Client: My target is dynein light chain from Ectocarpus: MADDEQAASEAQESVTERKIEVLIAEIPEELQQKAKRRVCLAMDKYDIEKDIATDVKKHFDEECEGSWHCVSGRSFGCSVTHETKHLFFFKCDQMFVLLFCSPE

My starting design is a 76-residue minibinder: QRENDLVLTLDDGKATIVISPDGDVFIREVDDDGVYEQRSYVDDDGNLVIIVYNVNDPDDTLTVVVDLEEFLRLFR

Backbone model:
Amino acid sequence: MADDEQAASEAQESVTERKIEVLIAEIPEELQQKAKRRVCLAMDKYDIEKDIATDVKKHFDEECEGSWHCVSGRSFGCSVTHETKHLFFFKCDQMFVLLFCSPE
Amino acid sequence: QRENDLVLTLDDGKATIVISPDGDVFIREVDDDGVYEQRSYVDDDGNLVIIVYNVNDPDDTLTVVVDLEEFLRLFR
Repeated sequence: MADDEQAASEAQESVTERKIEVLIAEIPEELQQKAKRRVCLAMDKYDIEKDIATDVKKHFDEECEGSWHCVSGRSFGCSVTHETKHLFFFKCDQMFVLLFCSPE
Repeated sequence: QRENDLVLTLDDGKATIVISPDGDVFIREVDDDGVYEQRSYVDDDGNLVIIVYNVNDPDDTLTVVVDLEEFLRLFR
């Protein structure tokens, strides 16, 4: 019984577990999970917020259709007054991340 | 305000950052004391990178990374 859970945990990549709080989610659940995982991976690799935001954006440009944009910062609120295809705003540890896709 | 702006708020609304679709960045502070500054550039991948930081706490930064061509095209 416990072996199955441990085996599933070991099959995941070595990613630092972080606290995630979702603030706005106007994006499919599959893409939410991708974003959460990618931010954790990026934060393991980079110390600078610019590099983290760039890594996340590039990943979504490569793996998903559309043009993606990313904002990262320690503390900000957002109000998007234009149409977006997808919008995901969440906090990972101390960092807020806004990820959105331009409409077609 | 333009209809297609990205609006970010800092410090409980004491500072507002407006990013227009054409890439213009405006920082409005309640008392215009210049606590926040911004830098922008185009990186090697062609992204528009905008960094806004608090001059009294430089580790408190906000970074916007957008695809320059697509961002400008889609929001014009």

What does the site look like?

Consultant: Binder strand 1 pairs with the backbone of target Gly77 and Ser79, and strand 6 with that of target Cys70 and Ser72. Their side chains cover target Val71, Phe76 and a helix bearing Glu49, Lys50 and Lys57. The binder's helix lies against target His69, His82 and Ser102. All structures and outcomes here are computed predictions, not measurements. Each design edits the best so far, called the template.

Client: What does Asp5Gln + Leu6Pro do?

Consultant: It ranks worse, and the binder cannot be placed reliably. Originally, binder Asp5 makes a backbone hydrogen bond to target Thr81, and Leu6 rests on target Phe100. Proline lacks an amide hydrogen and may distort strand 1, though its effect isn't isolated.

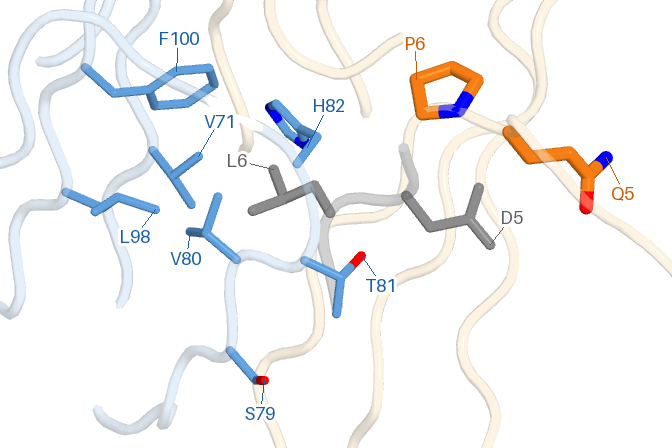
Leu6Pro + Asp5Gln is overlaid on the earlier pose near target Thr81 and Phe100, with old side chains gray, new ones orange and target residues blue. These views use one predicted model apiece and draw its polar contacts as dashes; a bond that most other predictions lack is treated as absent in the text.

Client: And Thr63Ala + Arg73Lys?

Consultant: This is predicted to boost binding and becomes the template. On strand 6, alanine keeps threonine's packing against target Glu49 and Lys50 and its backbone bond to Ser72, so a small side chain seems sufficient. Binder helix position 73 has no stable contact either way, and neither edit can claim the gain alone.

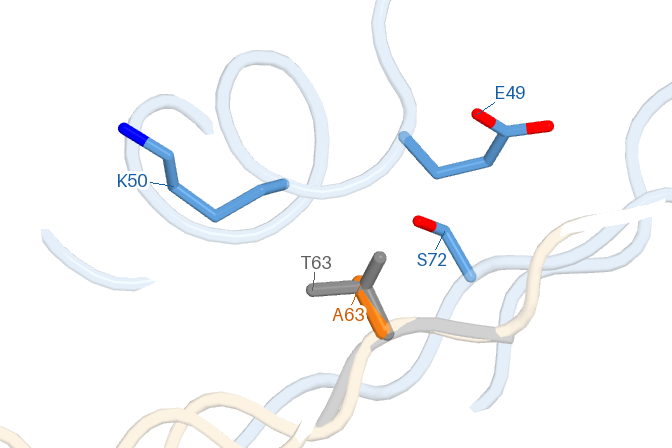
Thr63Ala is shown with target Glu49, Lys50 and Ser72.

Client: How about Asp11Arg + Leu62Thr?

Consultant: It ranks about level, so the template stays. On strand 6, the shorter threonine keeps leucine's contact with target Phe76 but loses Val71. The binder's loop residues Arg11 and Asp60 gain hydrogen bonds to target Ser75, which may compensate.

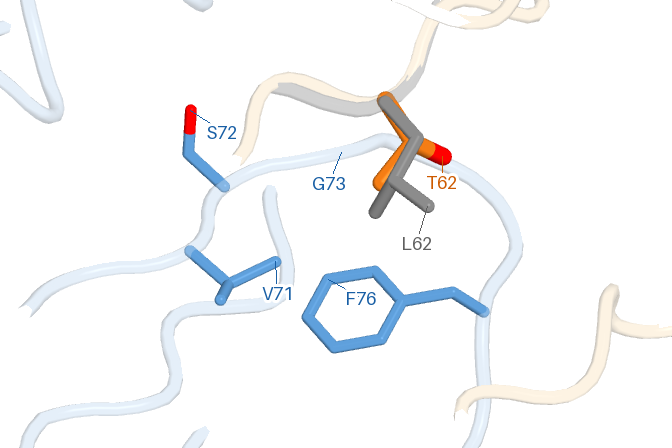
Leu62Thr appears beside target Val71 and Phe76.

Client: What happens with Glu70Gln + Leu74Phe?

Consultant: Predicted binding is essentially unchanged, and neither edit is kept. Binder loop position 70 still meets target Ser67. In the binder's helix, phenylalanine adds target Thr84 to leucine's contacts with His82, Ser102 and Pro103, without evident benefit.

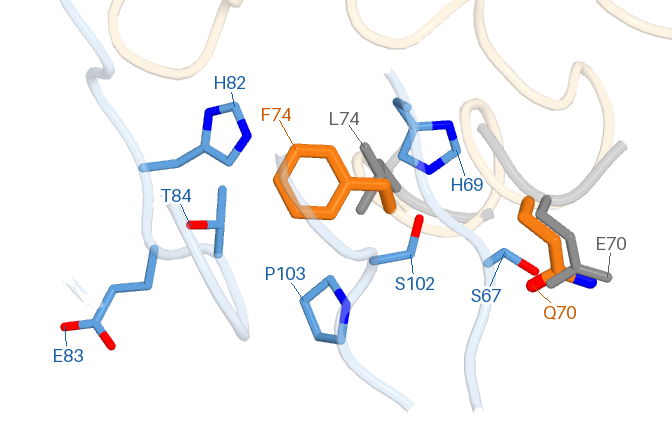
Leu74Phe + Glu70Gln is shown among target Ser67, His82, Thr84 and Pro103.

Client: And Leu10His + Leu62Ser?

Consultant: The modelled interaction gets weaker. On strand 1, histidine stays against target Phe76 and adds a hydrogen bond to the Ser75 backbone. Serine, however, loses target Val71 and only grazes Phe76. New polar bonds probably cannot repay the loss of both leucines from this hydrophobic patch.

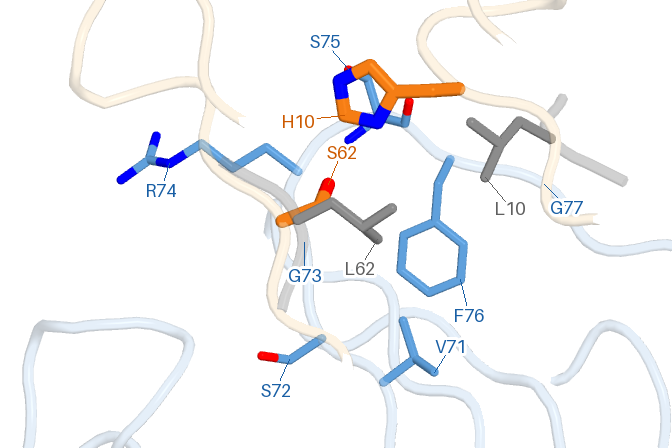
Leu62Ser + Leu10His appears with target Val71, Ser75 and Phe76.

Client: What about Leu10Met + Val66Leu?

Consultant: It comes out ahead in the prediction, and both edits carry forward. Methionine loosens the contact with target Phe76, while leucine on strand 6 keeps valine's contact with target His69. Binder Leu6 and Leu8 now settle against target Phe100 and Phe76 respectively, so the pair may improve the surrounding fit.

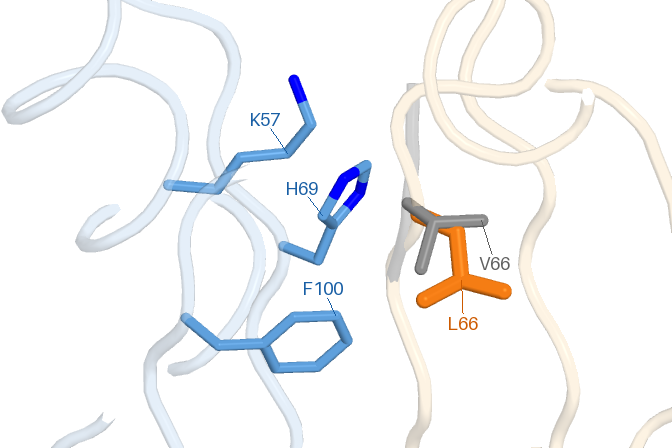
Val66Leu is drawn with target Lys57, His69 and Phe100.

Client: How does Tyr41Glu + Leu66Gln fare?

Consultant: It ranks far worse, with no dependable bound arrangement. Binder Tyr41, on strand 4, only brushes target Lys50 in the template, whereas Leu66 lies against target His69. Making that packing residue polar is a plausible cause, but losing the tyrosine could also unsettle the binder's fold.

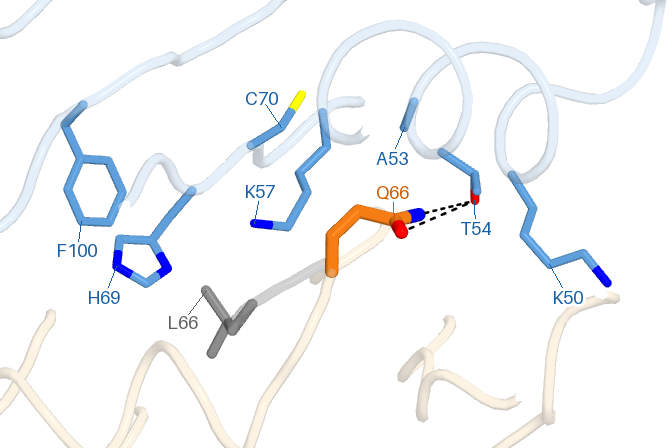
Leu66Gln is shown near target His69, Cys70 and Phe100.

Client: And Asp59Glu + Glu70Thr?

Consultant: The prediction hardly moves, so the template stands. Either acid at binder loop position 59 just skims target Glu49 and Arg74, and threonine meets target Ser67 as glutamate does. Binder Asp67 gains contact with target Lys57, while binder Thr61 loses target Glu49.

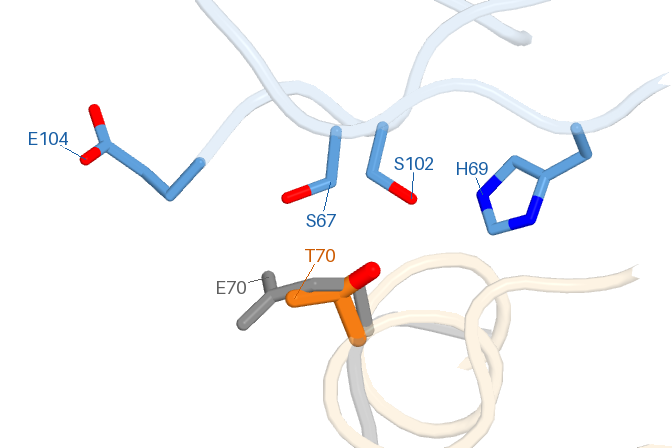
Glu70Thr appears with target Ser67, His69 and Ser102.

Client: What does Asn47Gly + Ala63Arg do?

Consultant: It is predicted to diminish binding. Glycine on strand 5 gives up asparagine's hydrogen bond and packing with target Lys57. Arginine gains a salt bridge to target Asp51 but loses alanine's packing against Glu49 and Lys50. Either the missing asparagine or the added bulk could be responsible.

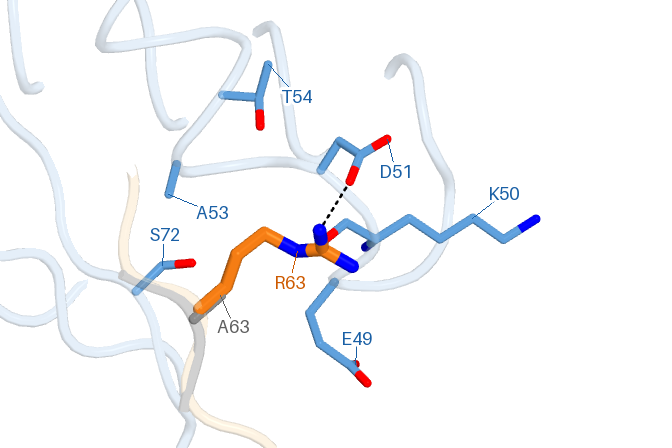
Ala63Arg is shown beside target Glu49, Lys50 and Asp51.

Client: And Leu62Phe + Leu74Ala?

Consultant: That design comes out behind in the prediction. Phenylalanine touches target Phe76 but loses Val71, suggesting that shape matters as well as hydrophobicity. Alanine still reaches target Pro103, though with less surface than leucine, so it may share the blame.

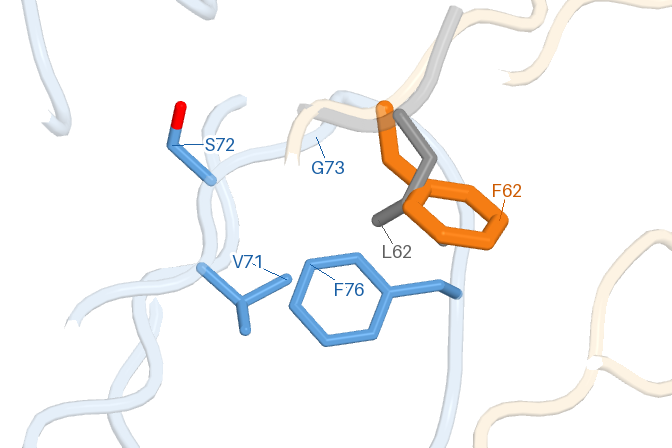
Leu62Phe is drawn with target Val71 and Phe76.

Client: What about Asp5Ala + Glu70Thr?

Consultant: The modelled interaction gets stronger, making this the template. Threonine keeps the contact with target Ser67 and now hydrogen-bonds to Ser102 through both backbone and side chain, a good use of a short hydroxyl-bearing residue. Alanine, like aspartate, only skirts target Thr81. Glu70Thr brings no gain alongside Asp59Glu, so the accompanying edit seems to matter.

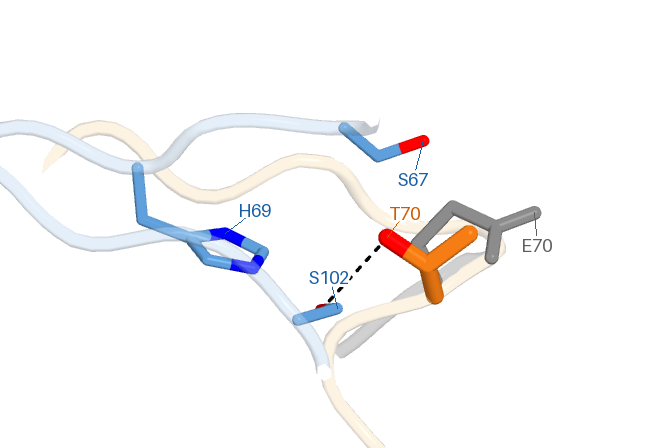
Glu70Thr is shown near target Ser67, His69 and Ser102.

Client: How does Leu8Met + Asp59Phe compare?

Consultant: It ranks about the same and is set aside. Methionine on strand 1 keeps leucine's contacts with target Val71 and Cys78 and adds Phe76. Phenylalanine still leans on target Arg74, without aspartate's backbone hydrogen bond.

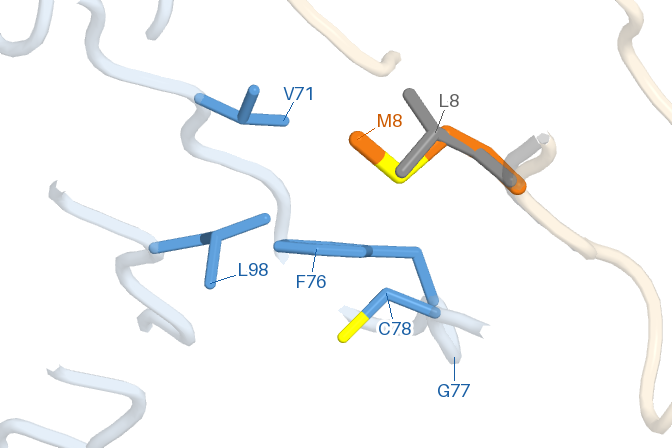
Leu8Met appears among target Val71, Phe76 and Cys78.

Client: And Thr61Val + Lys73Arg?

Consultant: It ranks better and becomes the template, restoring the binder's original Arg73. Both positions keep their partners, target Glu49 and Pro103 respectively, while binder Asp59 gains a salt bridge to target Arg74. Valine may steady strand 6 and arginine may fit the proline better, but their contributions aren't separated.

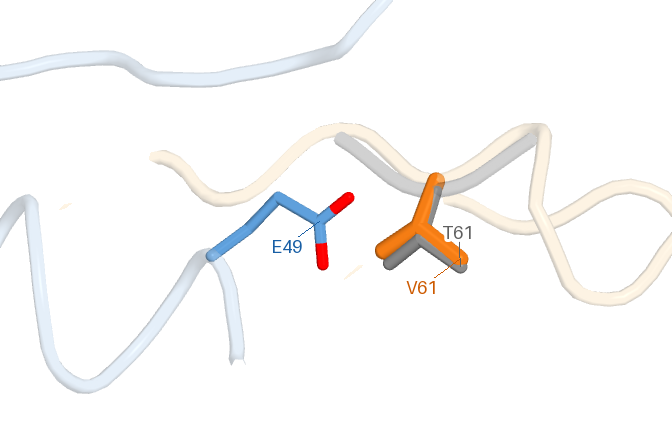
Thr61Val is shown beside target Glu49.

Client: What happens with Glu3Asp + Asp59Glu?

Consultant: The modelled interaction gets much weaker. Binder loop position 3 remains at the fringe of target Thr81. Binder Glu59 keeps the salt bridge to target Arg74, trading packing for a backbone hydrogen bond. These small shifts don't explain so large a drop.

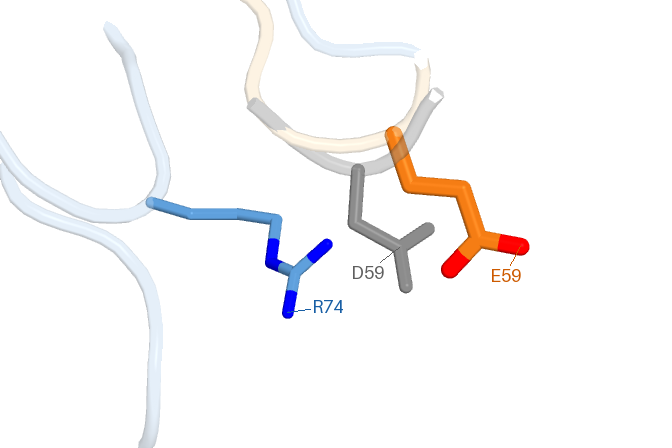
Asp59Glu is drawn with target Arg74.

Client: And Asp59Glu + Arg73Lys?

Consultant: It comes out far behind in the prediction. Glutamate loses the salt bridge and packing with target Arg74, and lysine lets go of target Pro103. Both edits preserve charge, which points to side-chain length and shape.

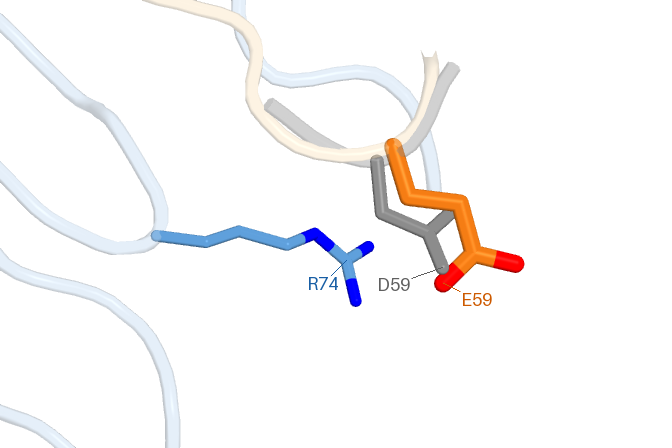
Asp59Glu appears next to target Arg74.

Client: What about Glu3Asp + Arg73Lys?

Consultant: It ranks worse. Aspartate loses the faint touch on target Thr81, and lysine again misses target Pro103. Both steeper falls from this template include Asp59Glu, suggesting that edit is costly here, although an earlier template tolerates it alongside Glu70Thr.

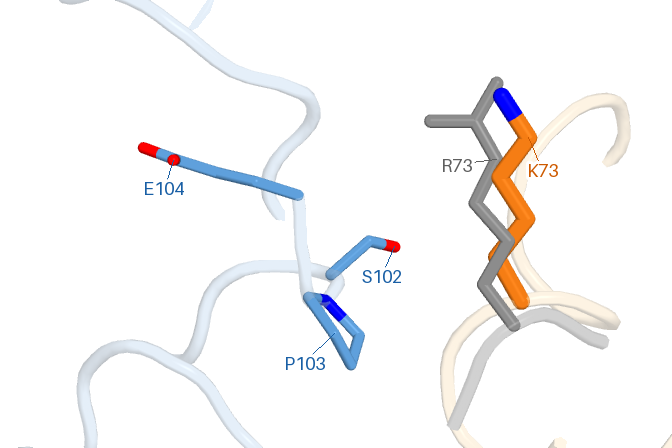
Arg73Lys is shown with target Ser102, Pro103 and Glu104.

Client: How does Val18Ile + Asp59Arg fare?

Consultant: Predicted binding holds steady, and the template is unchanged. Binder position 18, on strand 2, has no lasting target contact either way. Arginine gives up the salt bridge and packing with target Arg74, so that bridge appears dispensable, and glutamate's poor showing remains unexplained.

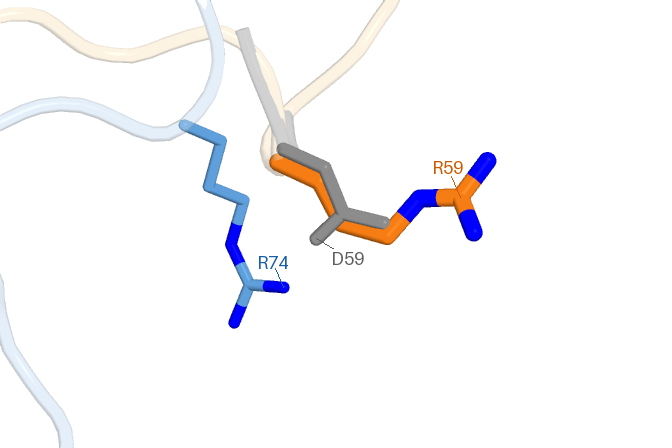
Asp59Arg is drawn beside target Arg74.

Client: And Leu8Ile + Asp45Pro?

Consultant: This is predicted to diminish binding sharply. Isoleucine keeps target Val71 but loses Phe76 and Cys78, and binder Val7 and Thr9 lose hydrogen bonds to target Ser79 and Gly77. Branching near the backbone may shift strand 1. Proline removes a glancing contact with target Lys58 and could also strain its own loop.

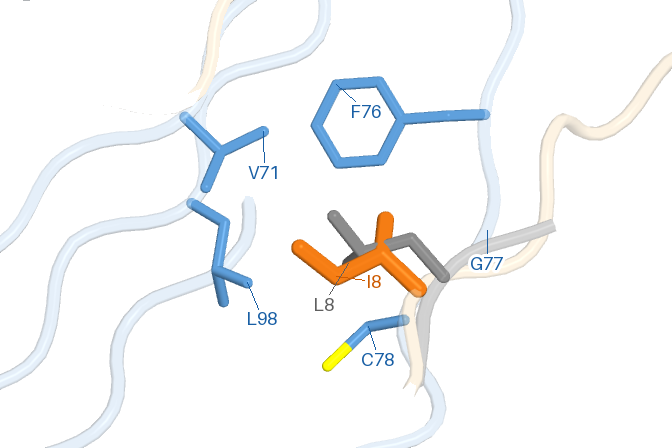
Leu8Ile appears among target Val71, Phe76 and Cys78.

Client: Which design is best overall?

Consultant: The one carrying Asp5Ala + Leu10Met + Thr61Val + Thr63Ala + Val66Leu + Glu70Thr. It ranks far better than the start and has a confidently predicted interface: QRENALVLTMDDGKATIVISPDGDVFIREVDDDGVYEQRSYVDDDGNLVIIVYNVNDPDDVLAVVLDLETFLRLFR

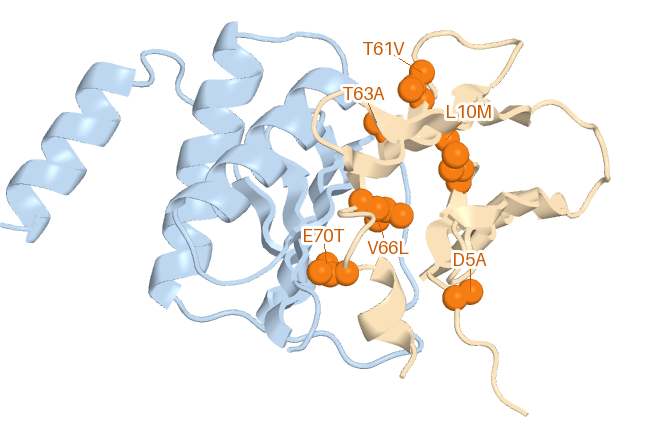
The final complex shows the target in pale blue and the binder in pale orange, with side chains that differ from the start as orange spheres.

Client: So what does this target want from a binder?

Consultant: The predictions favor backbone pairing along two strands: binder Val7 and Thr9 with target Ser79 and Gly77, and binder Ala63 and Val65 with target Ser72 and Cys70. They favor leucines at binder positions 6, 8, 62 and 66, covering target Phe100, Val71, Phe76 and His69, with methionine tolerated at 8 and threonine at 62. Compact, nonpolar Val61 and Ala63 on the binder suit the target helix around Glu49.

Around that core, they favor binder Asn47 hydrogen-bonding to target Lys57, Thr70 to target Ser102, and Arg73 resting on target Pro103. Binder position 59 accepts aspartate or arginine, but glutamate is risky.

They argue against proline in strand 1, isoleucine at 8, serine or phenylalanine at 62, arginine at 63 and glutamine at 66. Because the edits come in pairs, each of these preferences is an inference.